Mutating a nanobody against a Marseillevirus DUF5858 protein

Target, a DUF5858 domain-containing protein from an unclassified Marseillevirus: MFRVTQNIHFHLPDSDITIPFVFTKKEEVQEFCKFCDALFEDSEYVFEWEEESSGNVFSLNADVDTLVITVHNKTGLSVEWRLDVSRSVKRSFKGAKNNISKFLE

Starting binder, a 126-residue nanobody: QVQLVESGGGLVQAGGSLRLSCAASGNRRFLITYGWYRQTPGSQRELVATISRFNIGGAGNTNYVDSVKGRFTISGDNAKNTVYLQMSSLKPEDTAVYYCNLEQPNRIRGKDETYWGQGTQVTVSS

Backbone model:
């Protein structure tokens, strides 16, 4: 059974946060890597996936200077983080991409 | 690019039934809303029904205009990226071009995307 968890840590001026991203399909890992590349290139990209065990839907929504991360649970409640796309944020995703790309083979 | 292709329209007698289909391609989003709208010549498009892909309690979150409640049912097949409108107890006033709509709301202001199909004619004769 394919299952990969990436705990992505964000070191923000006011607080540190950790968001666990769980992928159960190779296609999700491939799309996550495409999202990371778009983020590094300051390109617009939206990547969404459903975490099957919880039914939560995750959304990574990036623009040149803004990243919005949203988690919607199956009851319709959501949590949102709005981040400036900083060097620190890009570094966190770069580390995650390096770790997770190994699972594509 | 998102594309929507409608089918299932046609001519039907009053009291009859039709099932409209809308196949979506190129969509990679989960947090979306499908809609069916209808339009007669000289009028604005009217909302008929919506369904959100993200479910509450396992079923799609649906809404209907009052004039079709109990007669029309919107449903979806997420695996096929297809939404349906089952129309029953059809009346001559249901005669219109029916349009499929897909909305991809965006959390970054000004980035919302809306897509429309080509429309399919439904004609209900008395």
């Amino acid at each position: 059974m394919f299952r990969v968890t990436q705990n992505i840590h964000f070191h923000l001026p006011d607080s540190d946060i950790t968001i666990p991203f769980v992928f159960t399909k190779k296609e999700e890992v491939q799309e996550f890597c495409k999202f990371c590349d778009a983020l590094f290139e300051d390109s617009e990209y939206v990547f969404e996936w459903e975490e099957e065990s919880s039914g939560n839907v995750f959304s990574l929504n990036a623009d040149v200077d803004t990243l919005v991360i949203t988690v919607h649970n199956k009851t319709g409640l959501s949590v949102e983080w709005r981040l400036d796309v900083s060097r620190s944020v890009k570094r966190s995703f770069k580390g995650a991409k390096n770790n997770i790309s190994k699972f594509l083979e | 690019q998102v594309q929507l292709v409608e089918s299932g329209g046609g001519l039907v007698q009053a009291g009859g039934s039709l099932r409209l289909s809308c196949a979506a391609s190129g969509n990679r989003r989960f947090l979306i809303t499908y809609g069916w709208y209808r339009q007669t010549p000289g009028s604005q498009r009217e909302l008929v029904a919506t369904i959100s892909r993200f479910n509450i309690g396992g079923a799609g979150n649906t809404n209907y205009v009052d004039s079709v409640k109990g007669r029309f049912t919107i449903s979806g097949d997420n695996a096929k990226n297809t939404v349906y409108l089952q129309m029953s107890s059809l009346k001559p006033e249901d005669t219109a071009v029916y349009y499929c709509n897909l909305e991809q709301p965006n959390r970054i202001r000004g980035k919302d995307e809306t897509y429309w199909g080509q429309g399919t004619q439904v004609t209900v004769s008395s």

The site lies mostly on target strands, where V46, V57 and V68 offer nonpolar surface among acidic residues such as E48 and E80. Target loops add E44 and D63, and a helix adds E31. The binder meets it with R28, R29, F30 and L31 in CDR1, F54 in CDR2, and R107 and I108 in CDR3.

Numbering is sequential along each chain rather than by an antibody scheme. Each candidate mutates the current lead, initially the starting binder. All structures and binding effects here are computed predictions, not measurements.

1. Problem: Binder F30 rests against target E48, W49, E50 and V57, with a backbone hydrogen bond to E48. Binder I108 touches target N61, A62, D63 and T66. In the model, does F30→K/I108→F tighten or loosen the complex? Solution: It loosens the modelled complex greatly, and the lead stays. No reliable pose emerges. Lysine may suit the partly nonpolar patch poorly, or phenylalanine may be too bulky at 108.

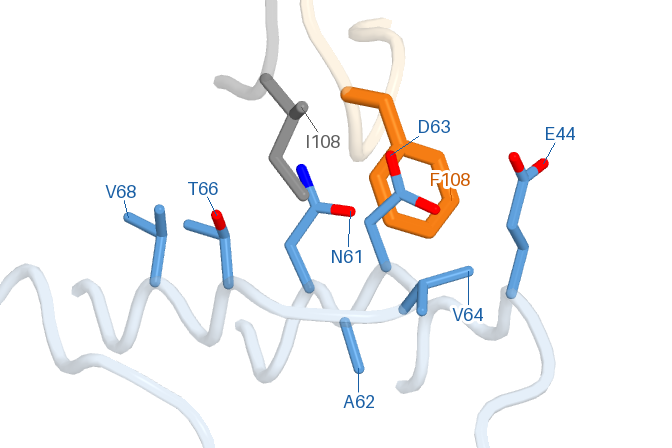
I108→F near target N61, D63 and T66, overlaid on the lead's pose, with the old side chain gray, the new one orange and target residues blue. Dashes in these pictures mark polar contacts in a single prediction; the description keeps to bonds found in a majority of the models.

2. Problem: Binder R29 touches target V46 and forms a salt bridge with target E48. Binder R107 touches target V68, pairs with target E80 and makes a backbone hydrogen bond to target R82. Could R29→K/R107→Y cost the binder some grip? Solution: Yes, the predicted grip loosens sharply, and both mutations are dropped. The binder cannot be placed with confidence. Lysine keeps the charge at 29, so losing it at 107 is a plausible, though unisolated, cause.

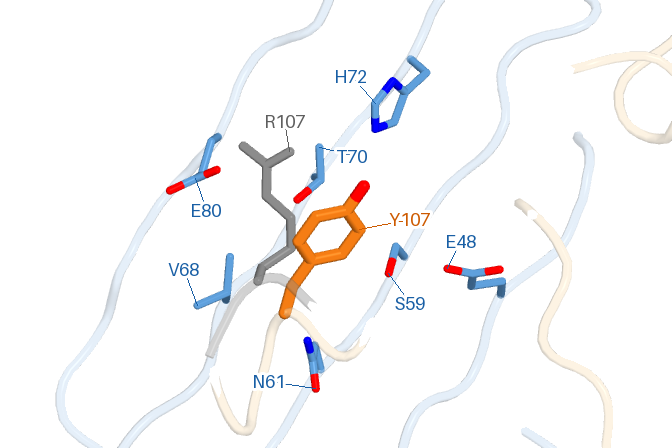
R107→Y, overlaid on the lead's pose, with target V68, T70 and E80.

3. Problem: R107→M alone replaces the arginine paired with target E80. Claim: this candidate binds better than the current lead. Agree or disagree? Solution: Disagree; it is predicted to bind far worse and is discarded. No dependable pose is found. Methionine is long but uncharged, which suggests that packing cannot substitute for the salt bridge.

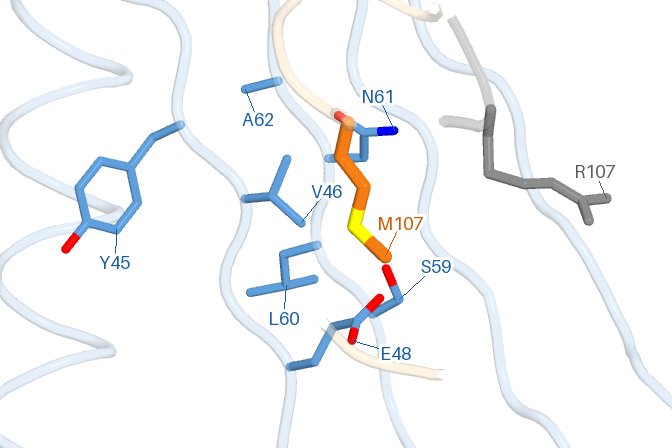
R107→M, overlaid on the lead's pose, with target S59, N61 and A62.

4. Problem: Binder F54 lies against target V57 and H72, while binder K111 has no lasting contact. How should F54→N/K111→R rank against the current lead? Solution: About level in predicted binding, so the lead is unchanged. Neither new residue touches the target consistently, suggesting that the ring at 54 brings little net benefit.

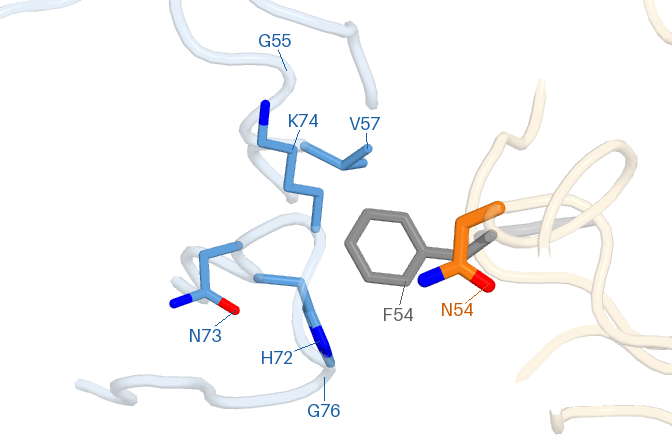
F54→N with target V57, H72 and G76.

5. Problem: Binder R29 pairs with target E48, and binder F30 covers target E48, W49, E50 and V57. What is the binding outcome of R29→V/F30→Y? Solution: A predicted reduction, and the lead stands. The pose is too uncertain to assign contacts. Valine cannot form the salt bridge and tyrosine adds a hydroxyl to accommodate, so either could be responsible.

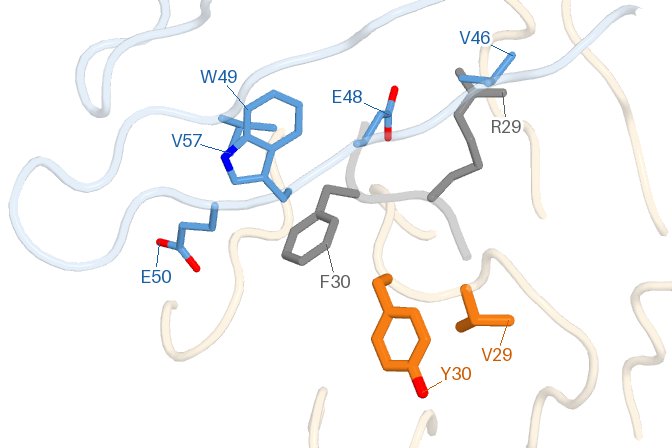
R29→V/F30→Y, overlaid on the lead's pose, with target V46, E48, W49 and V57.

6. Problem: Binder F54 touches target V57 and H72, and binder R107 engages target V68, E80 and R82. Is F54→L/R107→K likely to strengthen binding? Solution: Yes, predicted binding improves, and this becomes the current lead. L54 only grazes the same partners. K107 keeps arginine's contacts and adds a backbone hydrogen bond to target N61, while binder N106 gains a hydrogen bond to target E44. Lysine's smaller charged tip may let CDR3 settle better, though leucine may also contribute.

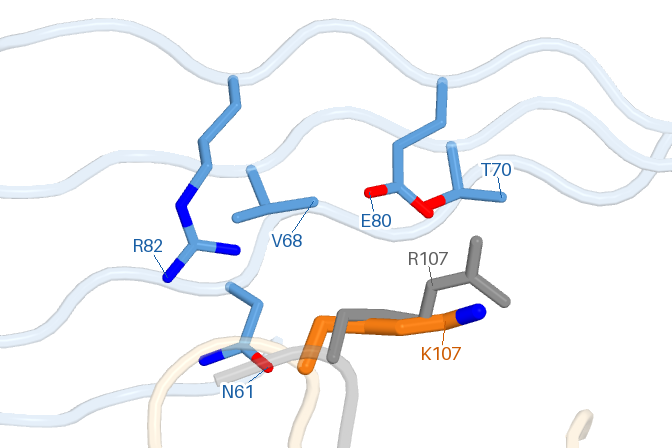
R107→K with target N61, V68, E80 and R82.

7. Problem: Binder L54 brushes target V57 and H72, and binder I108 sits on target N61, A62, D63 and T66. Does L54→F/I108→L tighten or loosen the modelled complex? Solution: It loosens it in the model, so the lead stays. F54 touches only target H72, and L108 adds target V68 to the old contacts. The hydrogen bonds from binder N106 and K107 to target E44 and N61, respectively, disappear, hinting that leucine's different branching shifts CDR3. The ring at 54 may share the blame.

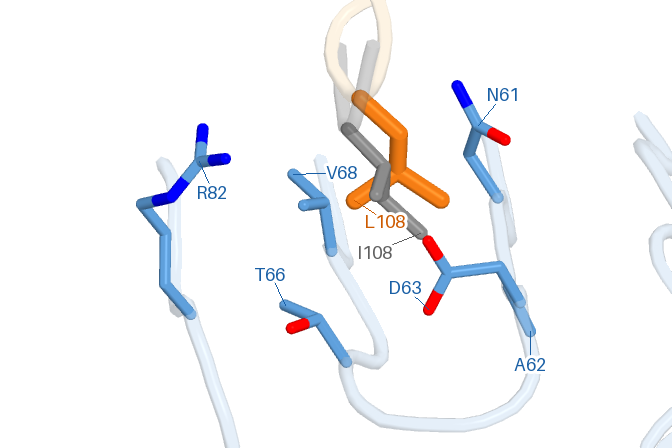
I108→L with target N61, D63, T66 and V68.

8. Problem: Binder F30 spans target E48, W49, E50 and V57. Could F30→I cost the binder some grip? Solution: No, the predicted grip tightens, and the mutation joins the lead. I30 keeps the backbone hydrogen bond to target E48 and the packing against target E48, W49 and V57, giving up only E50. A compact aliphatic side chain apparently fits better than a ring, although the contacts alone do not explain the gain.

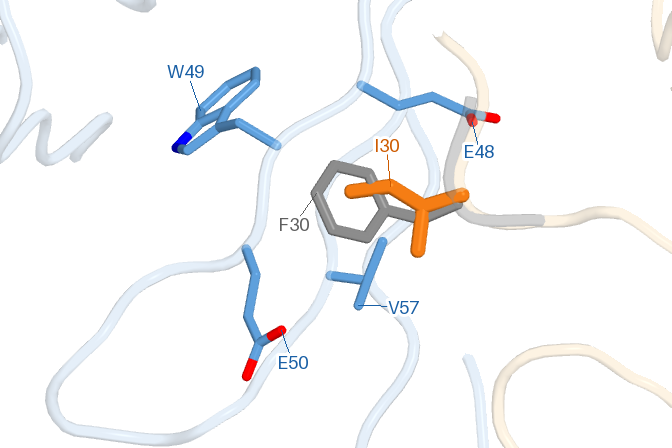
F30→I with target E48, W49, E50 and V57.

9. Problem: In the current lead, binder R109 forms salt bridges with target E44 and D63, while binder I108 touches target N61, A62, D63 and T66. Claim: I108→L/R109→P makes a better binder. Agree or disagree? Solution: Disagree; it is predicted to bind worse and is set aside. P109 makes no stable contact, and L108 again reaches target V68. Binder N106 switches its hydrogen bond from target E44 to N61, and binder K107 loses its backbone bond to target N61. Both the lost charge and a rearranged loop may matter.

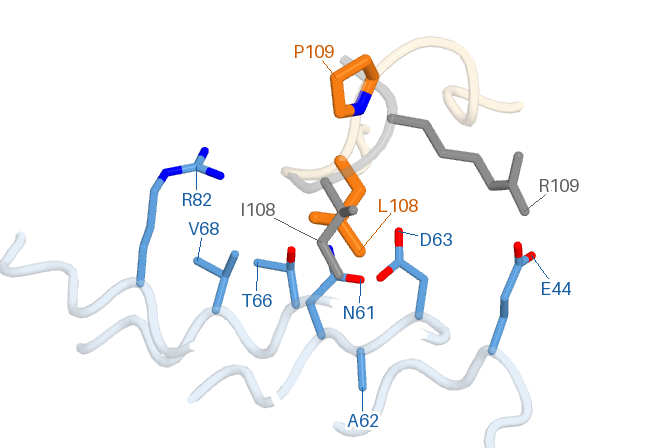
I108→L/R109→P with target E44, N61, D63 and V68.

10. Problem: Binder R29 pairs with target E48, and binder R109 with target E44 and D63. How should R29→L/R109→I rank against the current lead? Solution: Far below it in predicted binding, so neither mutation is kept. The model finds no trustworthy pose. Removing two positive charges probably spoils the match with this acidic surface.

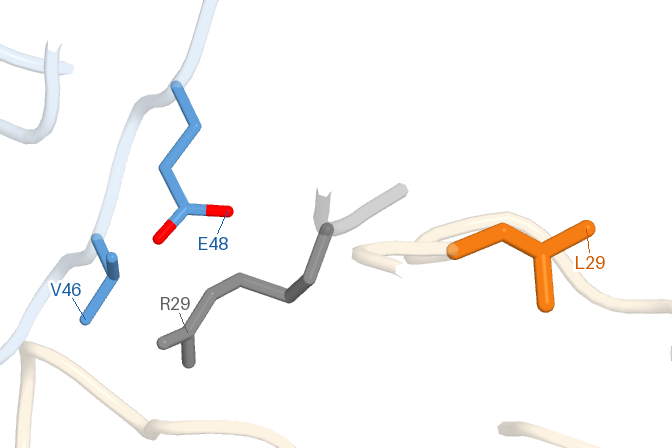
R29→L, overlaid on the lead's pose, with target V46 and E48.

11. Problem: R29→P/R109→L replaces the same arginines, the partners of target E48, E44 and D63. What is the binding outcome? Solution: A large predicted reduction, and the lead holds. The binder's placement is again uncertain. Neither replacement can form a salt bridge, and proline may also distort CDR1 beside its backbone hydrogen bonds to target E48.

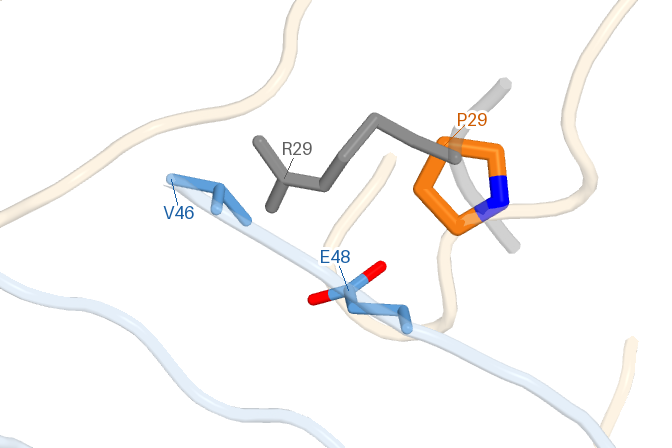
R29→P with target V46 and E48.

12. Problem: Binder L31 touches target E48, V57 and H72, with a backbone hydrogen bond to E48. Binder I108 touches target N61, A62, D63 and T66. Is L31→I/I108→V likely to strengthen binding? Solution: Yes, the prediction is stronger binding, and this becomes the current lead. I31 keeps leucine's contacts, while V108 keeps all of isoleucine's except target A62. The contacts offer no clear explanation. Beta-branched side chains may fit these positions well, but neither mutation can be credited alone.

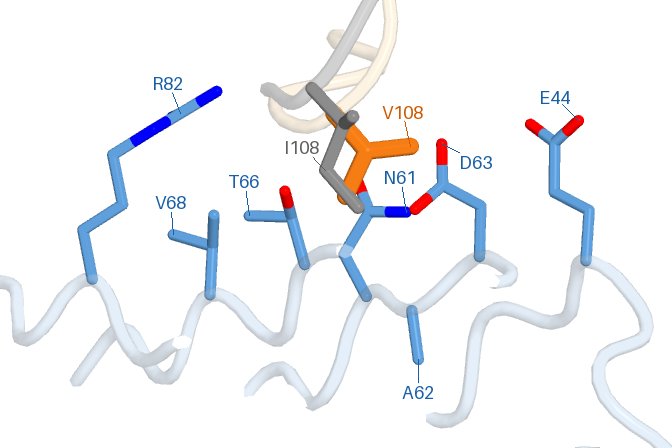
I108→V with target N61, A62, D63 and T66.

13. Problem: Binder L54 now sits against target V57 and H72. In the model, does L54→F tighten or loosen the complex? Solution: It loosens the modelled complex, so leucine stays. F54 keeps target H72 and reaches target G76, but leaves target V57. The larger ring seems less able to settle against that valine.

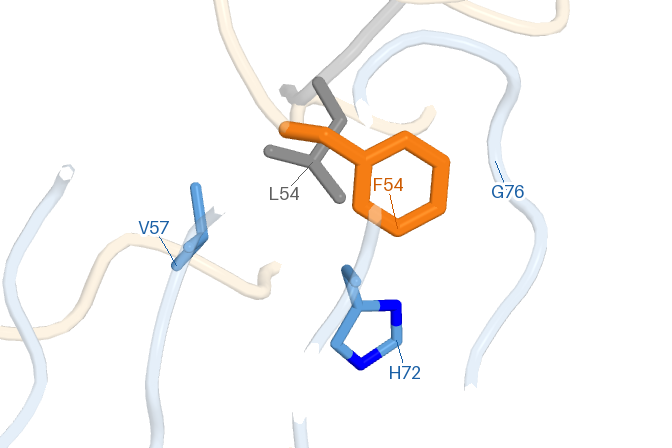
L54→F with target V57, H72 and G76.

14. Problem: L54→Y replaces the same leucine over target V57 and H72. Could it cost the binder some grip? Solution: Yes, the predicted grip loosens, and the lead is retained. Y54 touches target V57 but loses target H72. In this lead, each aromatic residue keeps only part of leucine's footprint, suggesting a poorer match in shape.

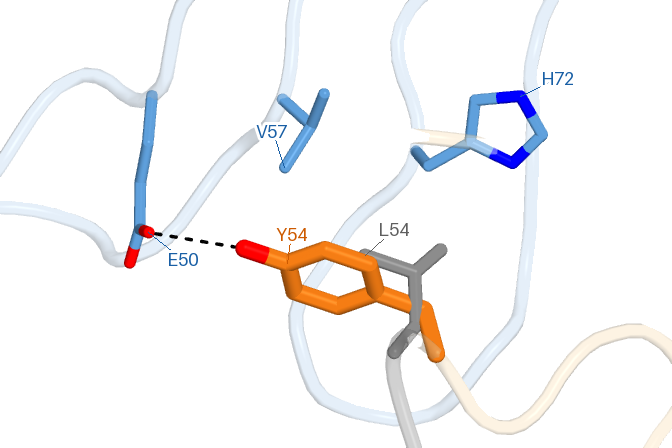
L54→Y with target E50, V57 and H72.

15. Problem: Binder R29 engages target V46 and E48, and binder L54 touches target V57 and H72. Claim: R29→L/L54→F binds better than the current lead. Agree or disagree? Solution: Disagree; it is predicted to bind far worse and is dropped. No convincing pose remains. L54→F alone does less harm in candidate 13, so the extra loss points to R29→L, probably through the missing salt bridge.

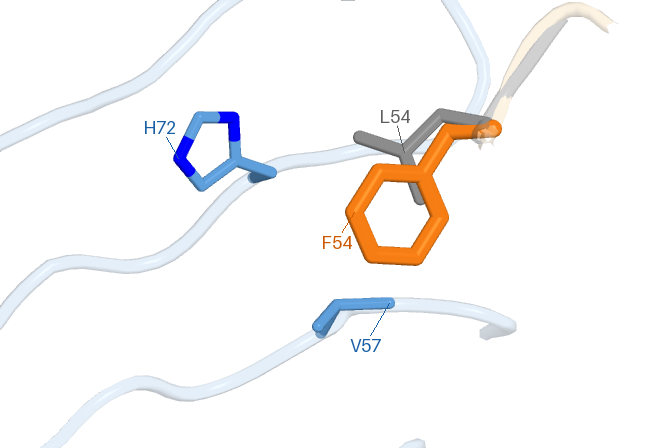
L54→F, overlaid on the lead's pose, with target V57 and H72.

16. Problem: Binder R28 forms a salt bridge with E31 on a target helix. How should R28→Y rank against the current lead? Solution: Below it in predicted binding, so arginine stays. Y28 finds no consistent partner, and apparently nothing compensates for the lost charge pair.

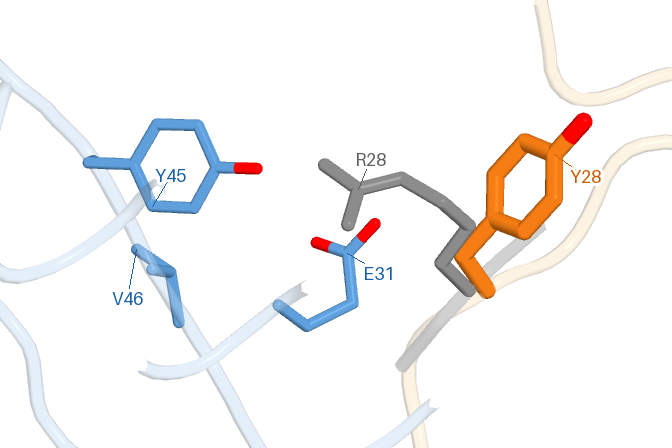
R28→Y with target E31, Y45 and V46.

The best design overall is candidate 12, which carries F30→I/L31→I/F54→L/R107→K/I108→V. It is predicted to bind far better than the starting nanobody, and its interface is modelled with confidence.

Final sequence: QVQLVESGGGLVQAGGSLRLSCAASGNRRIIITYGWYRQTPGSQRELVATISRLNIGGAGNTNYVDSVKGRFTISGDNAKNTVYLQMSSLKPEDTAVYYCNLEQPNKVRGKDETYWGQGTQVTVSS

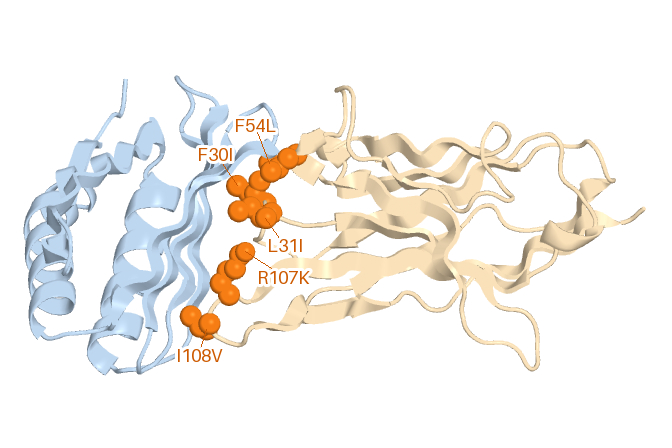
The whole final complex, with the target pale blue, the binder pale orange and the side chains that differ from the start as orange spheres.

Against this target, the predictions favor positive charges facing the acidic residues. Binder R28 pairs with target E31, R29 with target E48, K107 with target E80, and R109 with target E44. Single mutations support this at 28 and 107. Every candidate that changes 29 or 109 also fares worse, though each carries a second mutation. Binder E113 lies near target E44, a possible repulsion that remains untested.

For packing, the predictions favor compact aliphatic side chains: binder I30, I31 and L54 around target V57, and binder V108 against target N61, D63 and T66. The evidence is direct at 30 and 54, while I31 and V108 are supported only as a pair. The favored designs also keep backbone hydrogen bonds from binder positions 30 and 31 to target E48 and from binder K107 to target N61 and R82, along with the hydrogen bond from binder N106 to target E44.

The predictions argue against trading the binder's salt bridges for uncharged side chains and against aromatic rings at 30 and 54. More tentatively, they disfavor leucine or phenylalanine at 108, where leucine touches more of the target yet appears only in candidates with weaker predicted binding.